The target is a GYD domain-containing protein from Chloroflexota. The site is a mostly helical surface where hydrophobic side chains lie beside polar and charged ones, and the binder is an antibody Fv. No binding was measured: every structure and outcome here is a computed prediction.

Target sequence: MARYLATIEGTTEAFRGFIQNPENRQTANQPLFNSLGFDIEHYWFGVGETNIYLVFTTADDDADTQALVMAVCASGIVHSMKVSRIMTAEEGVVAMKRAAAIVYSAPGNS

Starting antibody: VH: QVQLVQSGAEVKKPGASVKVSCKGSGYFMALHPMHWVRQAPGQRLEWIGEIFPLKGTTKYNQKFKGRVTLTVDISASTAYMELSSLRSEDTAVYYCARREFFFGTYIDIWGQGTLVTVSS VL: DVVMTQSPLSLPVTPGEPASISCRSSQSLRYSDDTSKLNWYLQKPGQSPQLLIYGASKRLSGVPDRFSGSGSGTDFTLKISRVEAEDVGVYYCMQDLQTPFTFGQGTKVEIK

A model of the two together, with the target as the first chain:
């Protein structure tokens, strides 16, 4: 299960549509995203900017995820999109423990 | 302008198949689910299924299980509904309808309808 | 399947007078954001259905404000404050909470 942060710059048309049709965009989009194999964890509007910050998870592999990103950008429904793979603080604890095992097994510590 | 234009009326015999086309213009079809709905004479609207073109993912009404196939040719901006093993009760007007992806979760644009008549 | 039941099935009206159409679902249409996934369509004679109301009460852009939707859960109402000649046709409620999406029987509104 991979988790991503998408930083999306919305188009004029997108914001015009949001104003004409106000609703919670996370709950409104969730059924469609679920049908595509994604789960939206967070949907945030940047205050004072045109960016939307979307956190989602997927079981899709990297090629399938990249293909979706390319298709969304090619469609023109967003101005720009940047996607970064991320982990939770809880998942970070697992990484910290593994790092500790690496460091403490290095030559000179035993 | 967003438009959905369907293929013309069809007359079929029982047991045959029909394939209805729905050509979209004025929008990027790959990201918008396409729904299919039918209406028999004097009857209520009946949902047949949906296709999510980007992945080709489909959901069908169990009533049509095994007889309906939804496809999309993204390069031709055309969705298709094929219904096999036709029966007289399949006589209806068949509609394609777009679910708006970006601004909402509602079905907003409908094709003009295609009359399919099944008679012996 | 969610069963949608409309009443009345036929509604003759005098132009300028109000009309009210009822729709009941066999189970709650309430979604996780507390909105109800209930839509109202008008099918004018010889035309495709057109969306009027979504989310039980939200008017689609371009739909006249004489149309209003209300209700939640299982009981819903479409009101037309003053019926005009162009409002004739069959009105359908439709639920899009779960597949298969299902429609009511329709309410035929006509000028008497």
């Amino acid at each position: 299960m991979a988790r991503y942060l998408a930083t999306i710059e919305g188009t004029t048309e997108a914001f015009r549509g949001f104003i004409q049709n106000p609703e919670n965009r996370q709950t409104a989009n969730q059924p469609l995203f679920n049908s595509l194999g994604f789960d939206i964890e967070h949907y945030w509007f940047g205050v004072g900017e045109t960016n939307i910050y979307l956190v989602f998870t997927t079981a899709d592999d990297d090629a399938d995820t990249q293909a979706l990103v390319m298709a969304v950008c090619a469609s023109g429904i967003v101005h720009s999109m940047k996607v970064s793979r991320i982990m939770t603080a809880e998942e970070g604890v697992v990484a910290m423990k593994r790092a500790a095992a690496i460091v403490y097994s290095a030559p000179g510590n035993s | 302008q967003v438009q959905l234009v369907q293929s013309g009326a069809e007359v079929k015999k029982p047991g045959a198949s029909v394939k209805v086309s729905c050509k979209g213009s004025g929008y990027f079809m790959a990201l918008h689910p396409m729904h299919w709905v039918r209406q028999a004479p004097g009857q209520r609207l009946e949902w047949i299924g949906e296709i999510f073109p980007l992945k080709g993912t489909t959901k069908y009404n169990q009533k049509f299980k095994g007889r309906v196939t939804l496809t999309v040719d993204i390069s031709a901006s055309t969705a298709y509904m094929e219904l096999s093993s036709l029966r007289s009760e399949d006589t209806a007007v068949y509609y394609c309808a777009r679910r708006e992806f970006f601004f909402g979760t509602y079905i907003d644009i409908w094709g003009q309808g295609t009359l399919v008549t099944v008679s012996s | 399947d969610v069963v949608m039941t409309q009443s009345p099935l036929s509604l003759p009206v005098t132009p300028g007078e109000p009309a009210s159409i009822s729709c009941r679902s066999s189970q709650s249409l309430r979604y996780s954001d507390d909105t109800s996934k209930l839509n109202w369509y008008l099918q004018k004679p010889g035309q495709s259905p057109q969306l009027l109301i979504y989310g039980a009460s939200k008017r689609l852009s371009g739909v006249p404000d004489r149309f209003s939707g209300s209700g939640s859960g299982t009981d819903f109402t479409l009101k037309i404050s003053r019926v005009e000649a162009e409002d004739v046709g069959v009105y359908y409620c439709m639920q899009d909470l779960q597949t298969p999406f299902t429609f009511g029987q329709g309410t035929k509104v006509e000028i008497k």

Numbering runs sequentially along each chain. Antibody residues are marked heavy-chain or light-chain, and each mutant is compared with the parent sequence, the best design up to that point.

## Heavy-chain Phe103→Thr

Heavy-chain Phe103, in CDR-H3, rests against the target's Ala14 and Phe18, and its backbone hydrogen-bonds to Arg25. Versus the parent sequence, the threonine mutant is predicted to bind worse. It has no reliable placement on the target, so lost hydrophobic contact is only a plausible explanation.

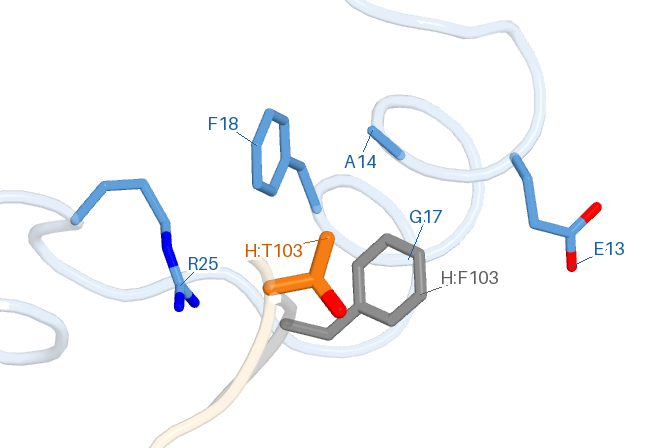
Heavy-chain Phe103→Thr near target Ala14, Phe18 and Arg25, with the old side chain gray, the new one orange and target residues blue. Only one of the repeated predictions is pictured each time, with dashes for its possible hydrogen bonds; the text follows the consensus of the predictions, so the two can differ.

## Heavy-chain Lys55→Val and light-chain Lys58→Ile

Both lysines form salt bridges: heavy-chain Lys55 (CDR-H2) with target Asp60, and light-chain Lys58 (CDR-L2) with target Glu23. The first also touches target Leu36 and hydrogen-bonds to its backbone. Computed scoring places this mutant below the parent sequence. Its binding geometry is uncertain, though neither replacement can form a salt bridge.

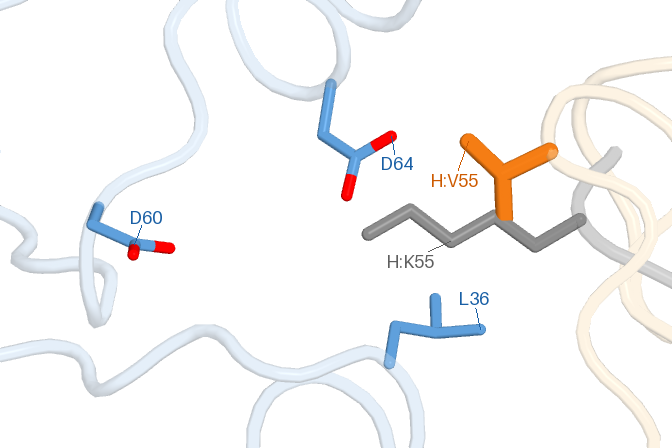
Heavy-chain Lys55→Val with target Leu36, Asp60 and Asp64.

## Heavy-chain Leu31→Phe and Phe52→Leu

Heavy-chain Leu31 (CDR-H1) touches target Val72, while heavy-chain Phe52 (CDR-H2) covers target Leu32 and Leu36. After the two mutations, the antibody is expected to bind more loosely. The modelled complex is too uncertain to show why, or which change is responsible.

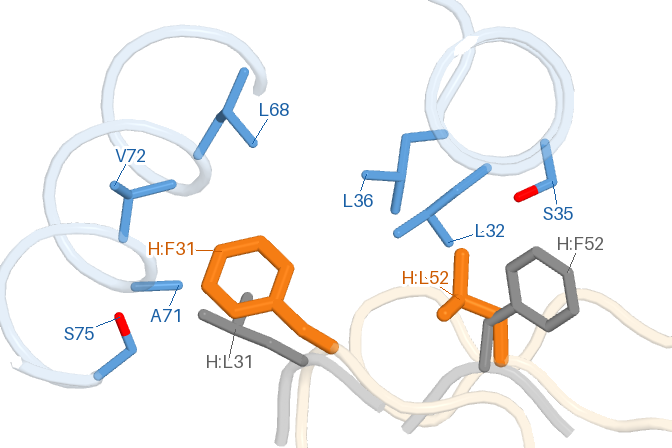
Heavy-chain Leu31→Phe and Phe52→Leu with target Leu32, Leu36 and Val72.

## Heavy-chain Pro33→Leu and Phe101→Tyr

Heavy-chain Pro33 (CDR-H1) and Phe101 (CDR-H3) both meet target Leu32, and the ring also reaches target Phe33 and Ile77. This mutant is predicted to bind worse than the parent sequence. No dependable binding arrangement emerges. A hydroxyl could be costly among hydrophobic residues, or removing proline could alter the loop.

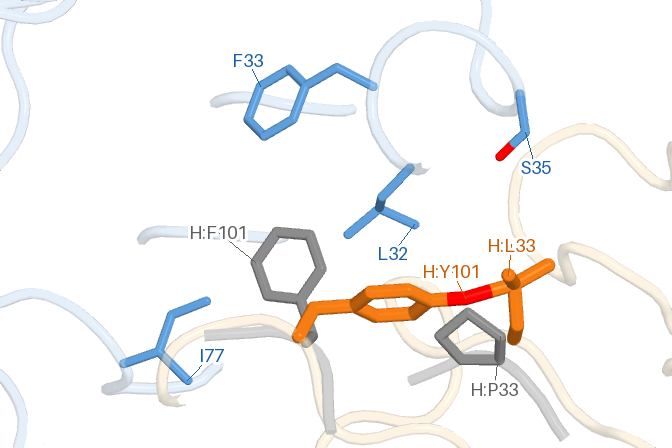
Heavy-chain Pro33→Leu and Phe101→Tyr with target Leu32, Phe33 and Ile77.

## Heavy-chain Phe52→Ile

Here the ring over target Leu32 and Leu36 gives way to a smaller, branched side chain. Computed scoring puts the mutant far above the parent sequence, and the mutation is carried forward.

Heavy-chain Ile52 retains the Leu36 contact. Elsewhere, heavy-chain Lys55 gains a salt bridge with target Asp64, and heavy-chain Phe102 reaches target Ser75. The compact side chain may let the loops settle more favorably. Leucine is similar in size, but its partner mutation prevents a clean comparison.

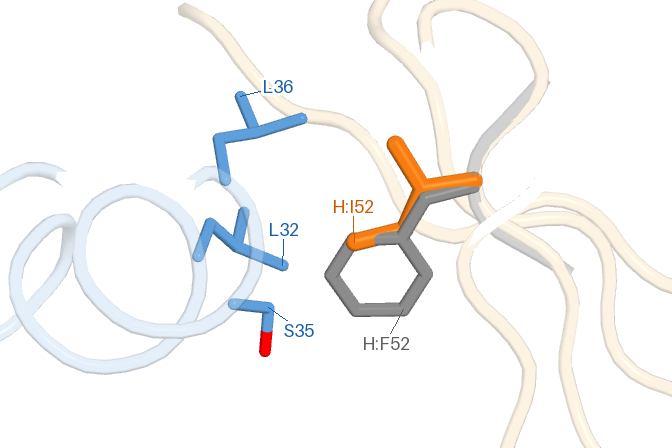
Heavy-chain Phe52→Ile with target Leu32, Ser35 and Leu36.

## Light-chain Tyr31→Leu and Tyr54→Thr

Light-chain Tyr31 (CDR-L1) lies against target Thr27 and Pro31, hydrogen-bonding to the Thr27 backbone. Light-chain Tyr54, in the framework, touches target Asn21. After both mutations, the antibody is expected to bind more loosely.

The leucine finds no lasting contact, the threonine only grazes Asn21, and light-chain Asp33 lets go of target Thr27. This suggests that the CDR-L1 tyrosine helps hold its loop against the target.

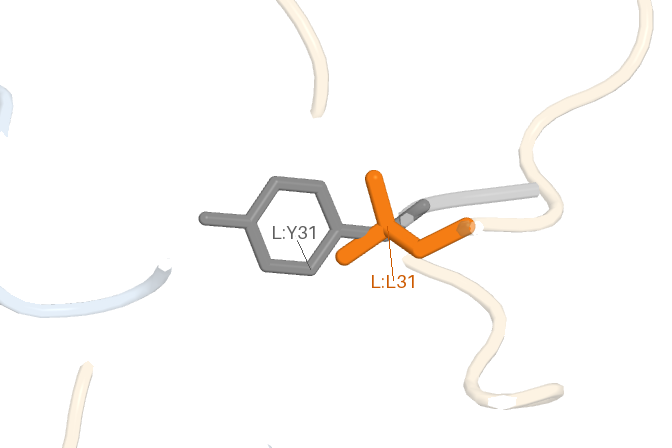
Light-chain Tyr31→Leu, with the old antibody overlaid on the new pose and no target residue close enough to draw.

## Heavy-chain Thr57→Val and light-chain Tyr54→Ser

Heavy-chain Thr57 (CDR-H2) brushes target Ser35, and light-chain Tyr54 leans on target Asn21. Versus the parent sequence, this mutant is predicted to bind better, so both mutations stay.

The valine still only skims Ser35, and the serine has no consistent partner, so the contacts do not explain the gain. A tyrosine at light-chain position 54 does appear dispensable.

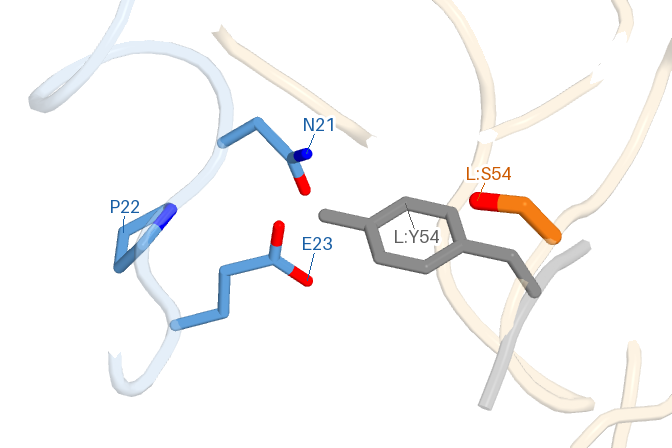
Light-chain Tyr54→Ser with target Asn21, Pro22 and Glu23.

## Heavy-chain Phe103→Thr in the updated parent sequence

Heavy-chain Phe103 now nestles among target Glu13, Ala14, Gly17, Phe18 and Ile77, with backbone hydrogen bonds to Asn21 and Arg25. Computed scoring places the threonine mutant below the parent sequence.

Threonine loses Glu13, Ile77 and the Asn21 bond, probably because it is too small to span this patch. New contacts from heavy-chain Thr105 to target Glu23 and from heavy-chain Tyr106 to target Asn21 apparently cannot compensate.

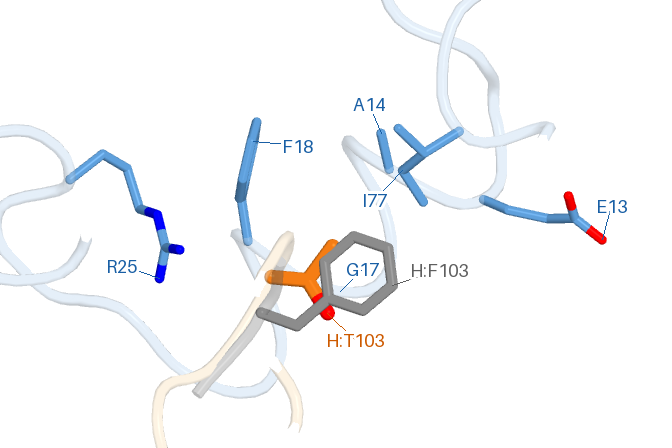
Heavy-chain Phe103→Thr with target Glu13, Ala14, Phe18 and Ile77.

## Heavy-chain Phe103→Thr and light-chain Lys58→Tyr

This mutant replaces the same ring beside target Ala14 and Phe18, along with the lysine paired with target Glu23. After these mutations, the antibody is expected to bind far more loosely.

The threonine touches target Ala14, Gly17 and Ile77 but loses Glu13, Phe18 and both backbone hydrogen bonds. The tyrosine trades the salt bridge for contact with target Asn21 and Pro22. The drop exceeds that for threonine alone, suggesting that the tyrosine adds a cost in this setting.

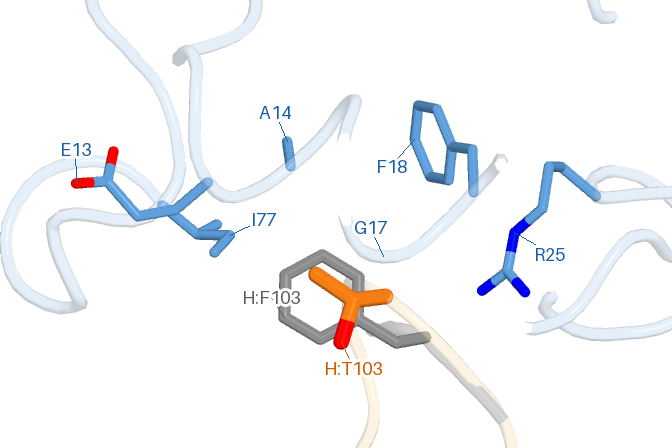
Heavy-chain Phe103→Thr with target Ala14, Gly17, Arg25 and Ile77.

## Heavy-chain Tyr106→Phe and light-chain Lys58→Arg

Heavy-chain Tyr106 (CDR-H3) just reaches target Asn21, while light-chain Lys58 pairs with target Glu23. Versus the parent sequence, the mutant is predicted to bind worse.

The phenylalanine settles against Asn21, and the arginine rests on target Pro22 without forming the salt bridge. That loss may contribute: keeping a charge does not guarantee keeping its interaction.

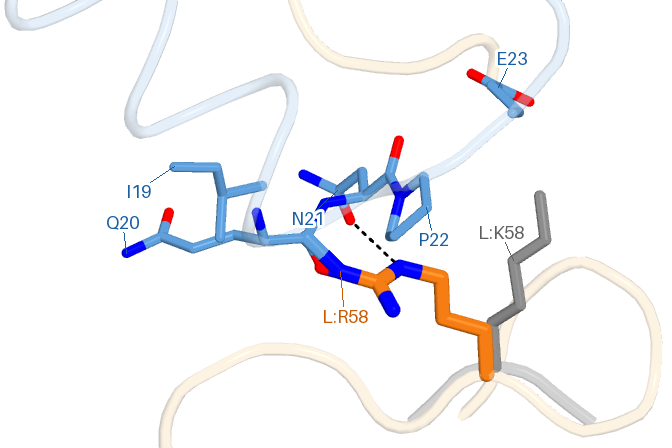
Light-chain Lys58→Arg with target Asn21, Pro22 and Glu23.

## Heavy-chain Phe102→Leu

Heavy-chain Phe102, in CDR-H3, covers target Ser75 and Ile77, and its backbone hydrogen-bonds to Arg25. Computed scoring puts the leucine mutant far below the parent sequence.

Leucine keeps Arg25 and Ile77 but misses Ser75, and heavy-chain Leu54 loses touch with target Leu36. Hydrophobicity alone seems insufficient here, and the ring's breadth probably matters.

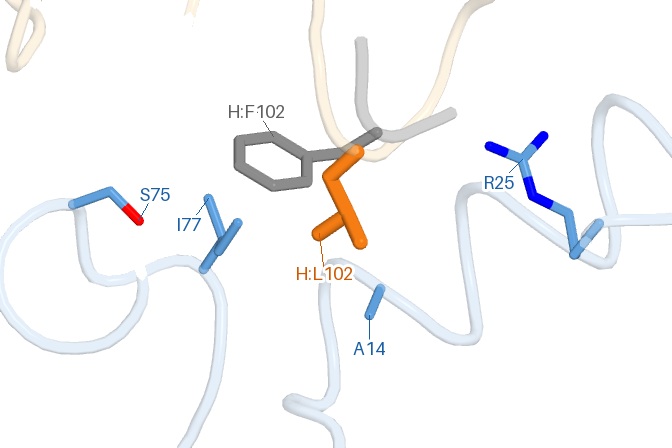
Heavy-chain Phe102→Leu with target Arg25, Ser75 and Ile77.

## Heavy-chain Phe102→Leu and light-chain Tyr31→Glu

The ring on target Ser75 and Ile77 is now changed together with the tyrosine on target Thr27. After both mutations, the antibody is expected to bind far more loosely.

The leucine again misses Ser75, though it adds target Phe33 and a backbone hydrogen bond to Asn29. The glutamate hardly reaches Thr27, light-chain Asp33 detaches from that residue, and heavy-chain Thr105 leaves target Ala28. The leucine alone could account for a large drop, so the glutamate's share is unclear.

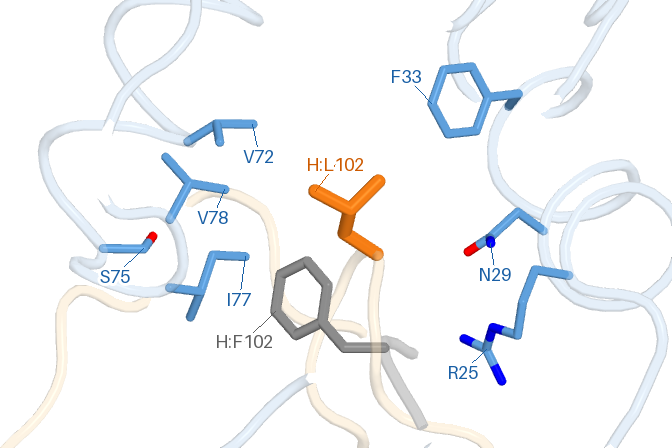
Heavy-chain Phe102→Leu with target Asn29, Phe33, Ser75 and Ile77.

## Light-chain Thr35→Val and Lys58→Tyr

Light-chain Thr35 (CDR-L1) has no regular contact with the target, and light-chain Lys58 bridges to target Glu23. Versus the parent sequence, this mutant is predicted to bind better, and both mutations are kept.

The valine lies against Glu23, while the tyrosine covers target Asn21 and Pro22 and hydrogen-bonds to the Pro22 backbone. CDR-H3 contacts shift too, with heavy-chain Phe102 exchanging target Arg25 and Ser75 for Leu32. Broader coverage of the target loop may outweigh the lost salt bridge. Neither mutation earns the credit alone, and the tyrosine's earlier showing suggests that context matters.

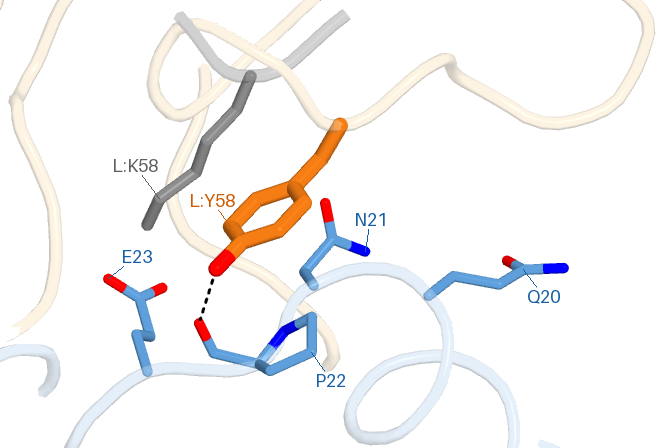
Light-chain Lys58→Tyr with target Asn21, Pro22 and Glu23.

## Heavy-chain Lys55→Ser and light-chain Tyr31→Gln

Heavy-chain Lys55 links the target's Leu36 backbone and Asp64, and light-chain Tyr31 bonds to the backbone of target Thr27. Computed scoring places the mutant below the parent sequence.

The serine still touches Leu36 but makes neither polar interaction, and the glutamine only brushes target Glu23 and Thr27. Both replacements are polar, but they probably lack the reach to preserve those bonds.

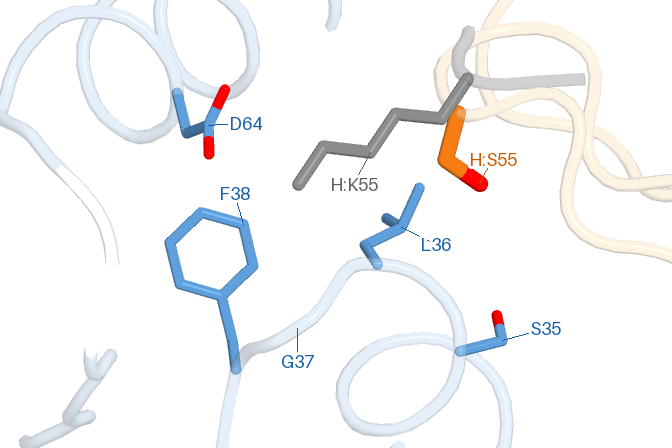
Heavy-chain Lys55→Ser with target Leu36, Gly37 and Asp64.

## What the target wants

The best design overall carries heavy-chain Phe52→Ile and Thr57→Val with light-chain Thr35→Val, Tyr54→Ser and Lys58→Tyr. It is predicted to bind far better than the starting antibody, with moderate confidence in the modelled interface.

Final antibody: VH: QVQLVQSGAEVKKPGASVKVSCKGSGYFMALHPMHWVRQAPGQRLEWIGEIIPLKGVTKYNQKFKGRVTLTVDISASTAYMELSSLRSEDTAVYYCARREFFFGTYIDIWGQGTLVTVSS VL: DVVMTQSPLSLPVTPGEPASISCRSSQSLRYSDDVSKLNWYLQKPGQSPQLLISGASYRLSGVPDRFSGSGSGTDFTLKISRVEAEDVGVYYCMQDLQTPFTFGQGTKVEIK

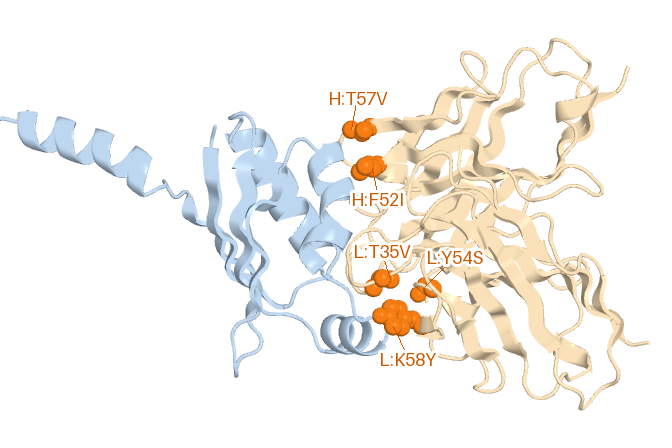
The final complex, with the target pale blue, the antibody pale orange and the mutated side chains as orange spheres.

The predictions favor an aromatic core, with heavy-chain Phe101, Phe102 and Phe103 covering target Ala28, Leu32, Ile77 and Ala14. The evidence is clearest at heavy-chain positions 102 and 103, where smaller residues each weaken predicted binding on their own. Beside this core, they favor a compact isoleucine at heavy-chain position 52, over target Leu32 and Leu36.

Evidence at the rim comes from paired mutations and is less certain. It favors a long, positive lysine at heavy-chain position 55 for target Asp64, a tyrosine at light-chain position 31 for target Thr27, and light-chain Val35 together with Tyr58 along the target loop from Asn21 to Glu23. The changes to avoid, on these predictions, are shrinking the CDR-H3 rings and shortening the side chains that hydrogen-bond to the target's backbone.